The target is a DNA-binding transcriptional regulator of the MarR family from Cohaesibacter. The site of interest combines a helix rich in charged side chains with neighbouring strands and loops that offer small hydrophobic patches and exposed backbone.

Target sequence: MPNERGEHEEKTIGFLLKQLNDGTKQMVDAKLQPFGLTMTQAQFLYFLRTRMGKTTTPKHFEEHFGIAHPTVVGVLKRLEQKELIAAMPDPEDGRRKIITLAPAEQQIHRQVQATRQTIEACLIDKMTPQEVADLKIMLERLLANIQD

Starting binder, a nanobody: QVQLQESGGGLVQAGGSLRLSCAASGNTSGILTMGWYRQAPGKERELVASILKGGSAQYADSVKGRFTISRDNAKNTVYLQMNSLKPEDTAVYYCAALDPGDVDDDDDDDDWKEYWGQGTQVTVSS

Predicted starting complex, target first:
Amino acid sequence: MPNERGEHEEKTIGFLLKQLNDGTKQMVDAKLQPFGLTMTQAQFLYFLRTRMGKTTTPKHFEEHFGIAHPTVVGVLKRLEQKELIAAMPDPEDGRRKIITLAPAEQQIHRQVQATRQTIEACLIDKMTPQEVADLKIMLERLLANIQD
Amino acid sequence: QVQLQESGGGLVQAGGSLRLSCAASGNTSGILTMGWYRQAPGKERELVASILKGGSAQYADSVKGRFTISRDNAKNTVYLQMNSLKPEDTAVYYCAALDPGDVDDDDDDDDWKEYWGQGTQVTVSS
């Protein structure tokens, strides 16, 4: 059976990736909104958790997320106001701050993980385990192609 | 705009105890994190303990189990209870406070506002 081309326009991989990103972002924001978190705030908390035991500064967030210093500082200040992180002066470099997770984040971590699991389950619904594995491999190849 | 005043330092024998206080005055309503640093002669300054407004505390490994940080938000005062003191704890102890400022001000590239006390000497003798 011939593939139907929606009005002679095929959806590019780039278009599909954008729609998936926008859709999952909306789902994440809706599920995190009752806890007062945005997707970006949750991503910052997760990144900090992967760095436990290491000194972490705003520059680490800038490099990891590819975003500018003022934006990073704004997100960190909002997280600090919620007491999910702490900032203190770096004793070795007075121009920078050390960022750590606060104990209250442990309860939020459970909700962030539950949200991630819900999104993943929704995305892979009606897919076989082999289809999921193949998709991850293809997505990783796309990422490698744009990273040099 | 914020002044930090430490007190409670002094000379004590090894194994003894001291309690440091740091009172914040001025425009203190925005201070979220307060903490204690110390600097021993010939060494770099190090973070000893910090505490959030809600009471969550963190400690350097070298003082865990011996030092306790606490905070009285009504008095804008942070305390450091130092037990089982060792000669290695000899240092000038500094109070620090951080105020994130206006979190909704996207046009300023302001980092945290940082305040320091002048320090109080703690000397632990053998």

Residues are numbered sequentially along each chain, without an antibody numbering scheme. Every structure and every effect on binding was computed with a model rather than measured. Each variant was built on the best design so far, the incumbent, and compared with it.

The first variant, Gln58Leu in CDR2, left predicted affinity about the same. The glutamine had hydrogen-bonded to the target's Thr100, whereas leucine, with no polar side-chain group, lay against the target's Pro103. One contact may have paid for the other, and the starting design remained the incumbent.

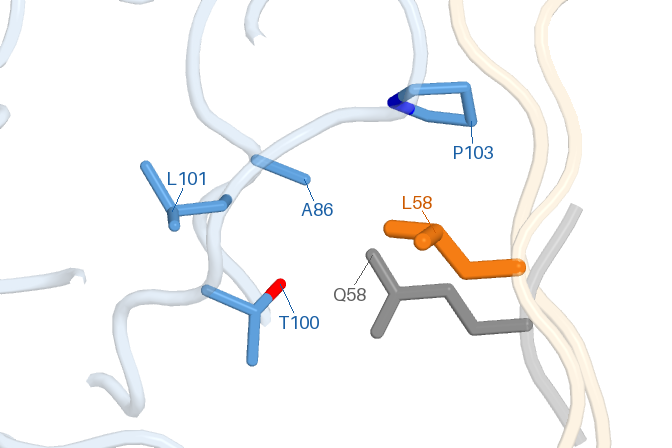
Gln58Leu near the target's Ala86, Thr100, Leu101 and Pro103, with the old side chain gray, the new one orange and target residues blue. Only one of the repeated predictions is pictured each time, with dashes for its possible hydrogen bonds; a bond that most other predictions lack is treated as absent in the text.

Glu114Asp in CDR3 also made little difference to computed binding and was not kept. The shorter acid still touched the target's Pro89 and Lys97 but lost the salt bridge to that lysine, suggesting that the charge pair contributed little here.

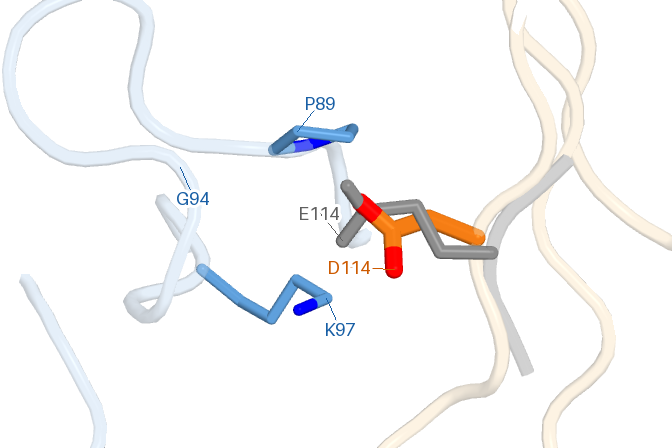
Glu114Asp beside the target's Pro89, Gly94 and Lys97.

With Leu98Asp + Asp109Tyr + Glu114Lys, all in CDR3, predicted affinity fell sharply. The model could not place this binder reliably. Leu98 had covered the target's Ala87, Met88, Pro89 and Lys97, a largely nonpolar surface where burying an acid could be costly. Lys114 would also have brought like charge toward the target's Lys97, while Asp109 had no lasting contact to lose.

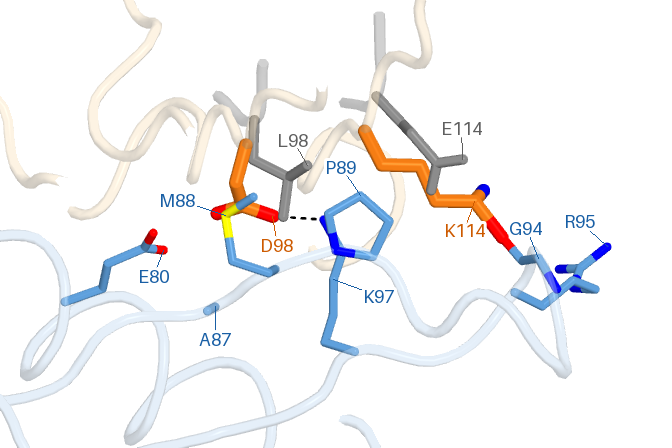
Leu98Asp and Glu114Lys with target residues including Ala87, Met88, Pro89 and Lys97.

Thr33Met + Met34Phe + Asp111Phe sent computed binding far down, again leaving no trustworthy pose. In CDR1, Thr33 had hydrogen-bonded to the target's Glu80 and rested on its Met88, which the binder's Met34 only grazed. In CDR3, Asp111 had hydrogen-bonded to the target's His69. Both polar groups gave way to larger hydrophobes, but no single mutation could be blamed.

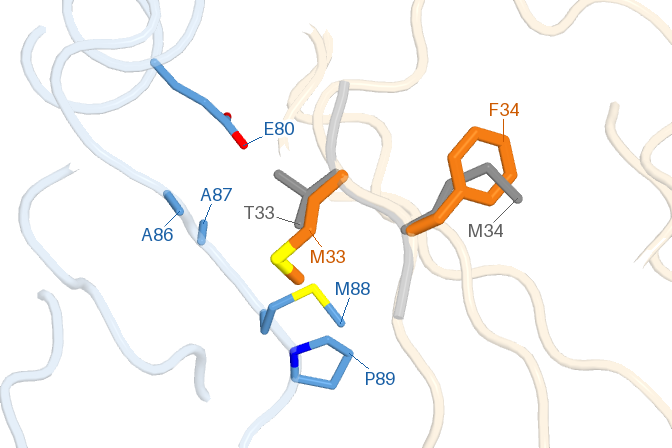
Thr33Met and Met34Phe, laid onto the incumbent's pose, near the target's Glu80, Ala86, Ala87, Met88 and Pro89.

Met34Glu + Leu52Lys + Asp109Phe produced a large drop in predicted affinity. No dependable complex emerged. Leu52 in CDR2 had sat on the target's Ala86, a surface poorly suited to a charge. Position 34 usually points into a nanobody's core, so glutamate there may also have disturbed the fold.

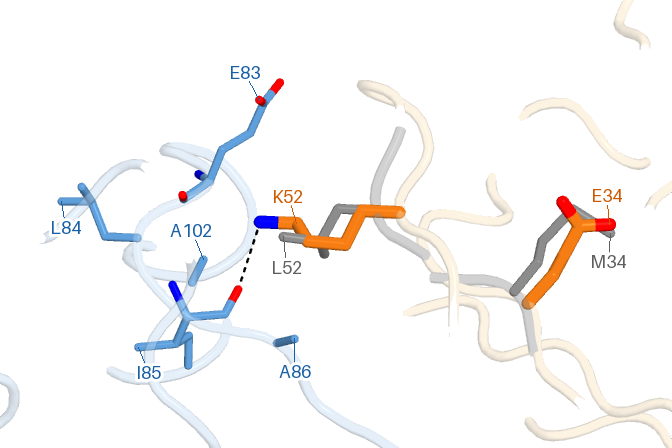
Leu52Lys and Met34Glu, shown with the target's Glu83, Leu84, Ile85, Ala86 and Ala102.

After Leu32Val + Gly35Leu + Ser56Trp, computed binding was essentially unchanged. Leu35 filled space against the target's Met88 and Pro89, Trp56 spread from its Pro103 onto Ala102, and the binder's Asp104 paired with the target's Arg78. However, Val32 no longer reached the target's Gln81, and the binder's Thr33 and Ser50 lost their respective contacts with Glu80 and Met88. Gains and losses apparently cancelled, and the starting design stayed.

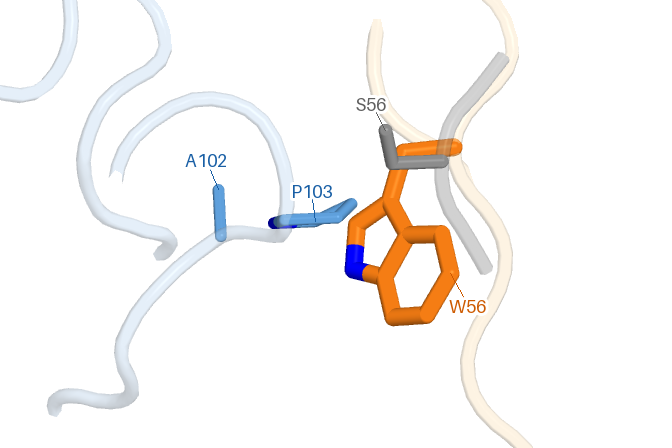
Ser56Trp next to the target's Ala102 and Pro103.

Leu32Gln in CDR1 raised predicted affinity. Leucine had merely leaned on the target's Glu80 and Gln81. Glutamine stayed against Glu80 and added hydrogen bonds to its backbone and to the target's Glu83, while the binder's Val103 gained contact with the target's Arg78. An amide plausibly suited this polar, acidic helix end better than a hydrocarbon. This variant became the incumbent.

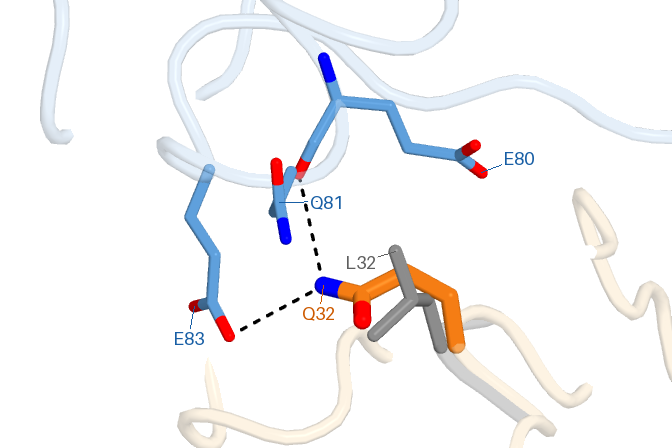
Leu32Gln beside the target's Glu80, Gln81 and Glu83.

Computed binding went up with Lys53Arg + Ser56Gly + Asp106Glu. The contacts did not explain why. In CDR2, Arg53 only brushed the target's Glu83, as lysine had, and Gly56 gave up most of serine's contact with the target's Pro103. Neither acid at 106 engaged the target steadily, and the binder's Gln58 lost a hydrogen bond to the backbone of the target's Leu101. All three mutations were carried forward.

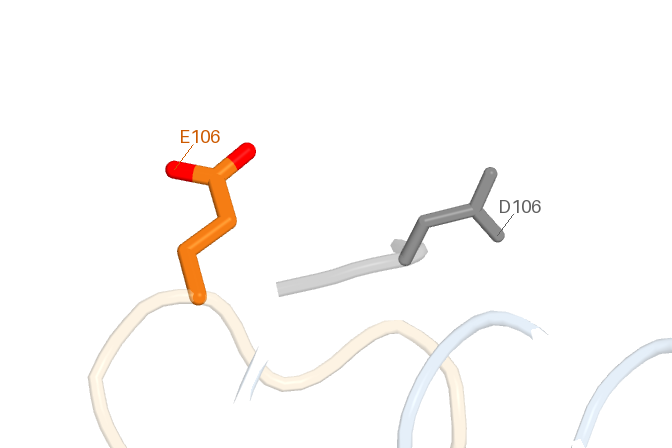
Asp106Glu, with the old binder laid onto the new pose and no target residue close enough to draw.

Leu52Phe, on its own, lowered predicted affinity steeply. Leucine had fitted against the target's Glu83 and Ala86, and the ring extended to its Ile85 and Ala102 as well. Although some contacts appeared elsewhere, the binder's Gln32 lost its hydrogen bonds to the target's Glu80 and Glu83. The ring may have been too bulky to sit there without shifting the binder. More contact did not mean a better fit.

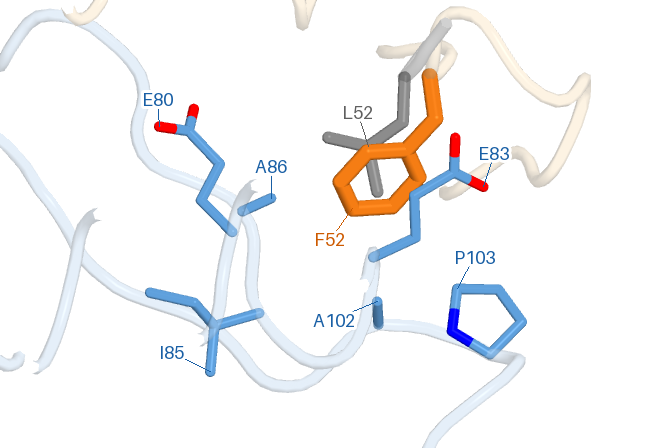
Leu52Phe among target residues including Glu83, Ile85, Ala86 and Ala102.

Under Ser50Glu + Ala57Thr + Asp111Phe, computed binding went down heavily. Glu50 put a charge where serine had met the target's nonpolar Met88, while position 57 stayed marginal. Phe111 gave up the hydrogen bond to the target's His69 and scarcely reached its Lys77. The binder's Thr33 and Asp110 also lost hydrogen bonds, to the target's Glu80 and Lys77 respectively. Either the misplaced charge or the loosened polar contacts could have been responsible.

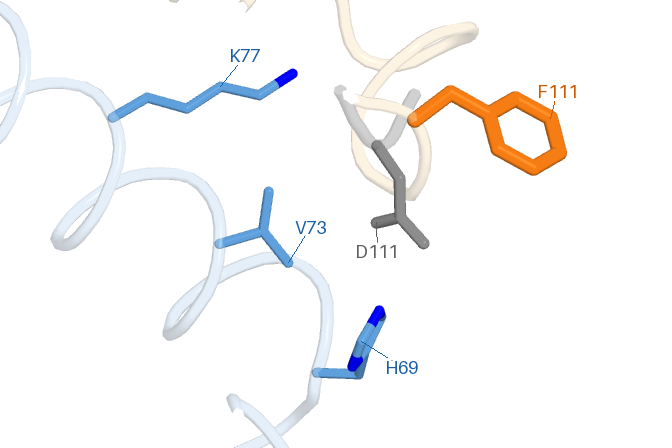
Asp111Phe near the target's His69, Val73 and Lys77.

Predicted affinity fell with Gly56Val + Ala57Ser + Pro100Ser, and the incumbent stood. Val56 restored packing on the target's Pro103, from which Ser57 drifted away. In CDR3, Ser100 kept the backbone hydrogen bond to the target's Lys77 and added a bond to its Glu80, but lacked proline's packing on the lysine. That loss may have mattered, as may the disappearance of the hydrogen bonds from the binder's Gln32.

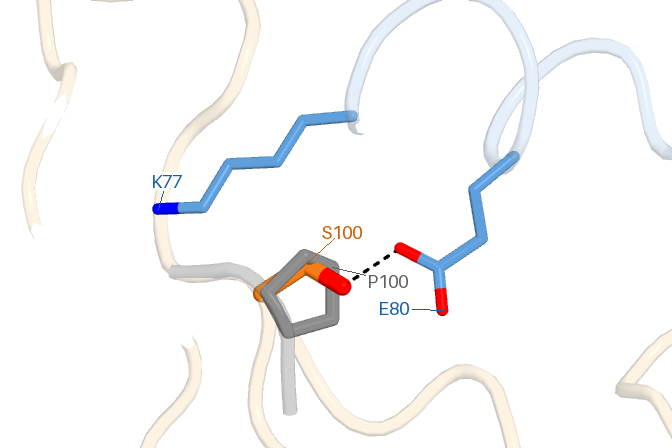
Pro100Ser beside the target's Lys77 and Glu80.

Arg53Lys + Gly55Asp + Pro100Ile held computed binding roughly level and was not adopted. Positions 53 and 55 remained at the fringe of the target's Glu83. Ile100 preserved both the backbone bond and the packing on the target's Lys77, and also reached its Gln81. Proline's ring therefore seemed dispensable, at least in this combination.

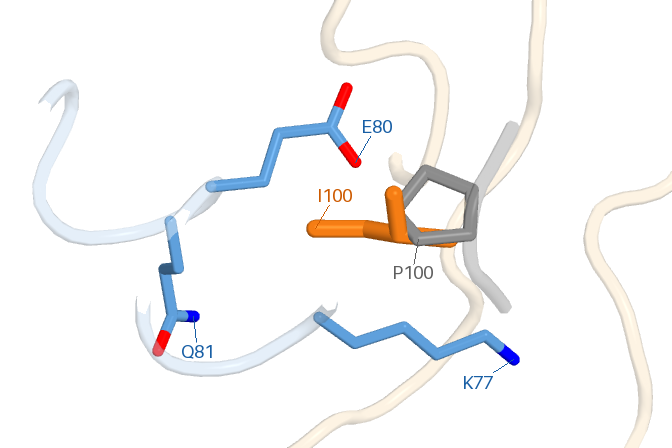
Pro100Ile with the target's Lys77, Glu80 and Gln81.

Arg53Asn + Pro100Leu + Val103Tyr reduced predicted affinity. Leu100 made the same contacts as isoleucine had, and Asn53 stayed peripheral. Tyr103, however, touched only the target's Lys77, where valine had also met Arg78, and the binder's Gln32 again lost its hydrogen bonds. The larger ring may have fitted the helix poorly, though it was never tested alone.

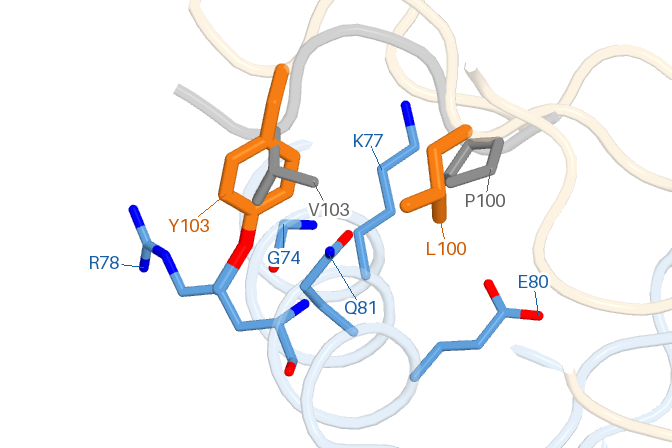
Val103Tyr and Pro100Leu along target residues including Lys77, Arg78, Glu80 and Gln81.

Thr33Ala + Leu52Lys + Glu114Asp brought computed binding down severely. The model found no convincing arrangement. Alanine removed the hydroxyl that had bonded to the target's Glu80, and lysine replaced leucine's packing on the target's Glu83 and Ala86 with a long, charged chain. Since Glu114Asp alone had been neutral, the other two mutations were the likelier causes.

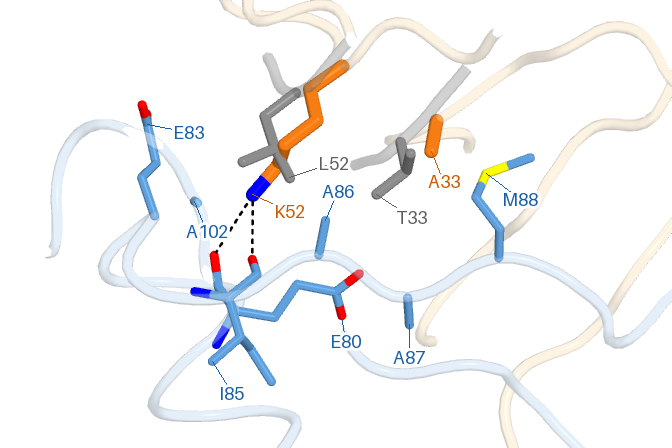
Leu52Lys and Thr33Ala near target residues including Glu80, Glu83, Ala86 and Met88.

Predicted affinity barely moved with Gln32Ile + Lys113Asp + Glu114Thr, so the incumbent was retained. Ile32 exchanged glutamine's hydrogen bonds for leucine-like packing on the target's Glu80 and Gln81. Thr114 kept contact with the target's Pro89 but lost the salt bridge to its Lys97, and position 113 stayed off the interface. Neither polar interaction appeared essential in this setting.

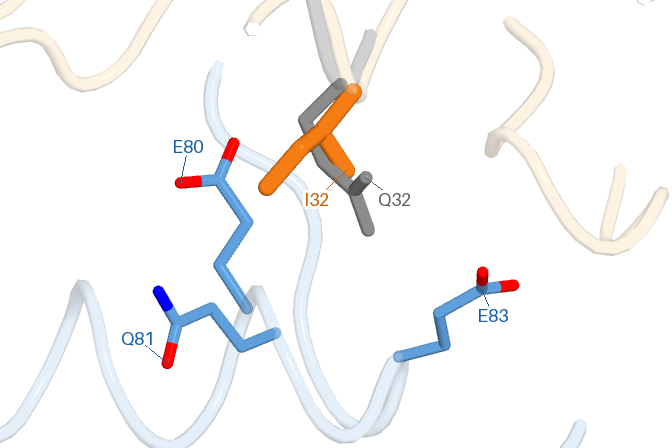
Gln32Ile beside the target's Glu80, Gln81 and Glu83.

With Gln58Asn + Leu98Ala + Glu114Asp, predicted affinity rose. Asn58 kept the hydrogen bond to the target's Thr100 and added one to the backbone of its Leu101. Ala98 let go of the target's Ala87 but still met Met88, Pro89 and Lys97, and this time Asp114 formed the salt bridge to Lys97. The binder's Thr33 settled onto the target's Ala86 and Ala87, and its Arg45 onto Pro91, although Gln32 lost its hydrogen bonds. Three shorter side chains may together have let the binder sit closer to the strand. This variant became the incumbent.

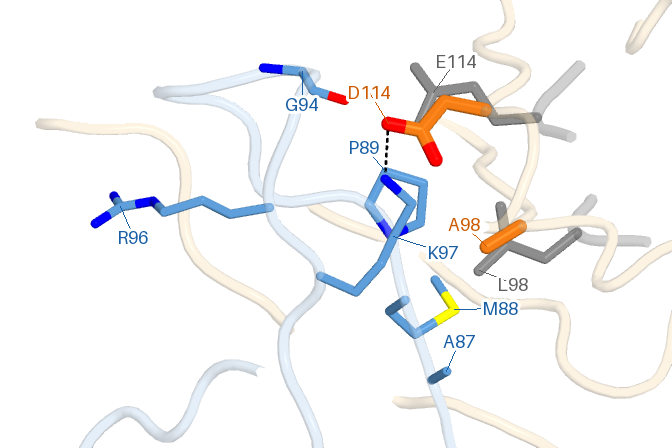
Leu98Ala and Glu114Asp against target residues including Ala87, Met88, Pro89 and Lys97.

Thr33Met + Leu52Tyr + Trp112Leu caused a steep fall in computed binding. No reliable pose remained. Trp112 in CDR3 had spanned the target's Val73, Leu76, Lys77, Ala87 and Lys97 while hydrogen-bonding to Glu80, a combination that leucine could not supply. Met33 removed a hydroxyl, and Tyr52 put a ring where phenylalanine had fared badly, so any of the three could have contributed.

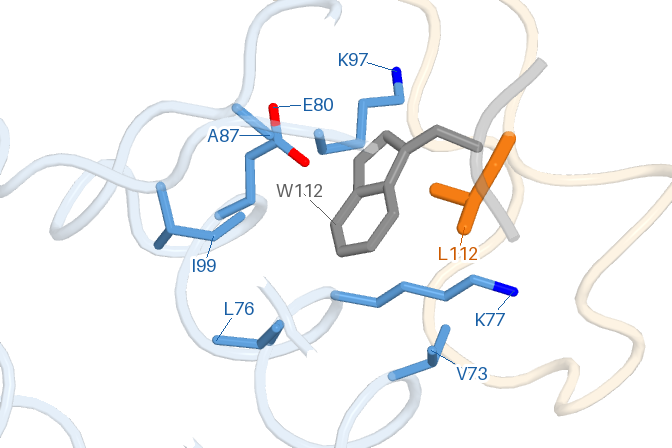
Trp112Leu among target residues including Val73, Leu76, Lys77, Glu80, Ala87 and Lys97.

The best design overall carried Leu32Gln + Lys53Arg + Ser56Gly + Gln58Asn + Leu98Ala + Asp106Glu + Glu114Asp. Its predicted affinity was far above that of the starting design, and its interface was modelled with confidence.

Final sequence: QVQLQESGGGLVQAGGSLRLSCAASGNTSGIQTMGWYRQAPGKERELVASILRGGGANYADSVKGRFTISRDNAKNTVYLQMNSLKPEDTAVYYCAAADPGDVDDEDDDDDWKDYWGQGTQVTVSS

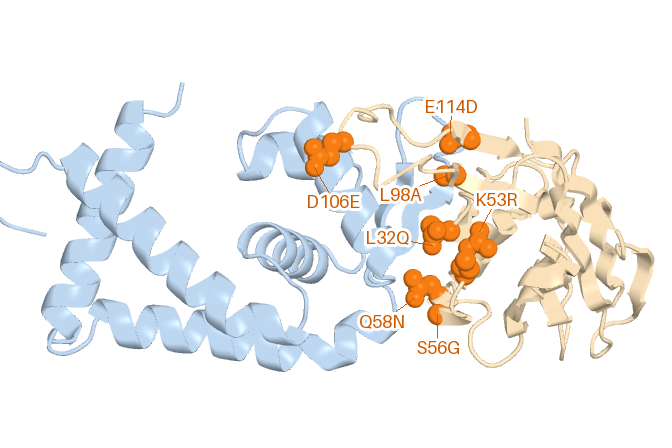
The final complex, with the target pale blue, the binder pale orange and side chains that differ from the start as orange spheres.

For this target, the predictions favor a binder that grips the helix and the adjacent strand together. Binder Trp112 bridged the two, and Thr33 bonded to the target's Glu80 and the backbone of Ala87. Both look worth preserving, although they were only changed alongside other residues. Around the target's Met88, Pro89 and Pro91, the favored surface was uncharged, with a small Ala98 and Ser50 flanked by the framework aromatics Tyr37 and Trp116. Over the target's Ala86, leucine at binder position 52 was preferred to every replacement tried.

At the edges, the predictions favor glutamine over leucine at binder position 32, though its hydrogen bonds did not persist, and they accommodate a short amide at 58 facing the target's Thr100 and Leu101. Compact nonpolar residues at 100 and 103 suited the target's Lys77, and the acidic Asp108, Asp111 and Asp114 complemented its Lys77, His69 and Lys97 respectively. The clearest thing to avoid is an aromatic ring at 52. Charges at 34, 50, 52 or 98, lysine at 114 and phenylalanine at 111 are also suspect, since each appeared only in combinations predicted to bind far more weakly.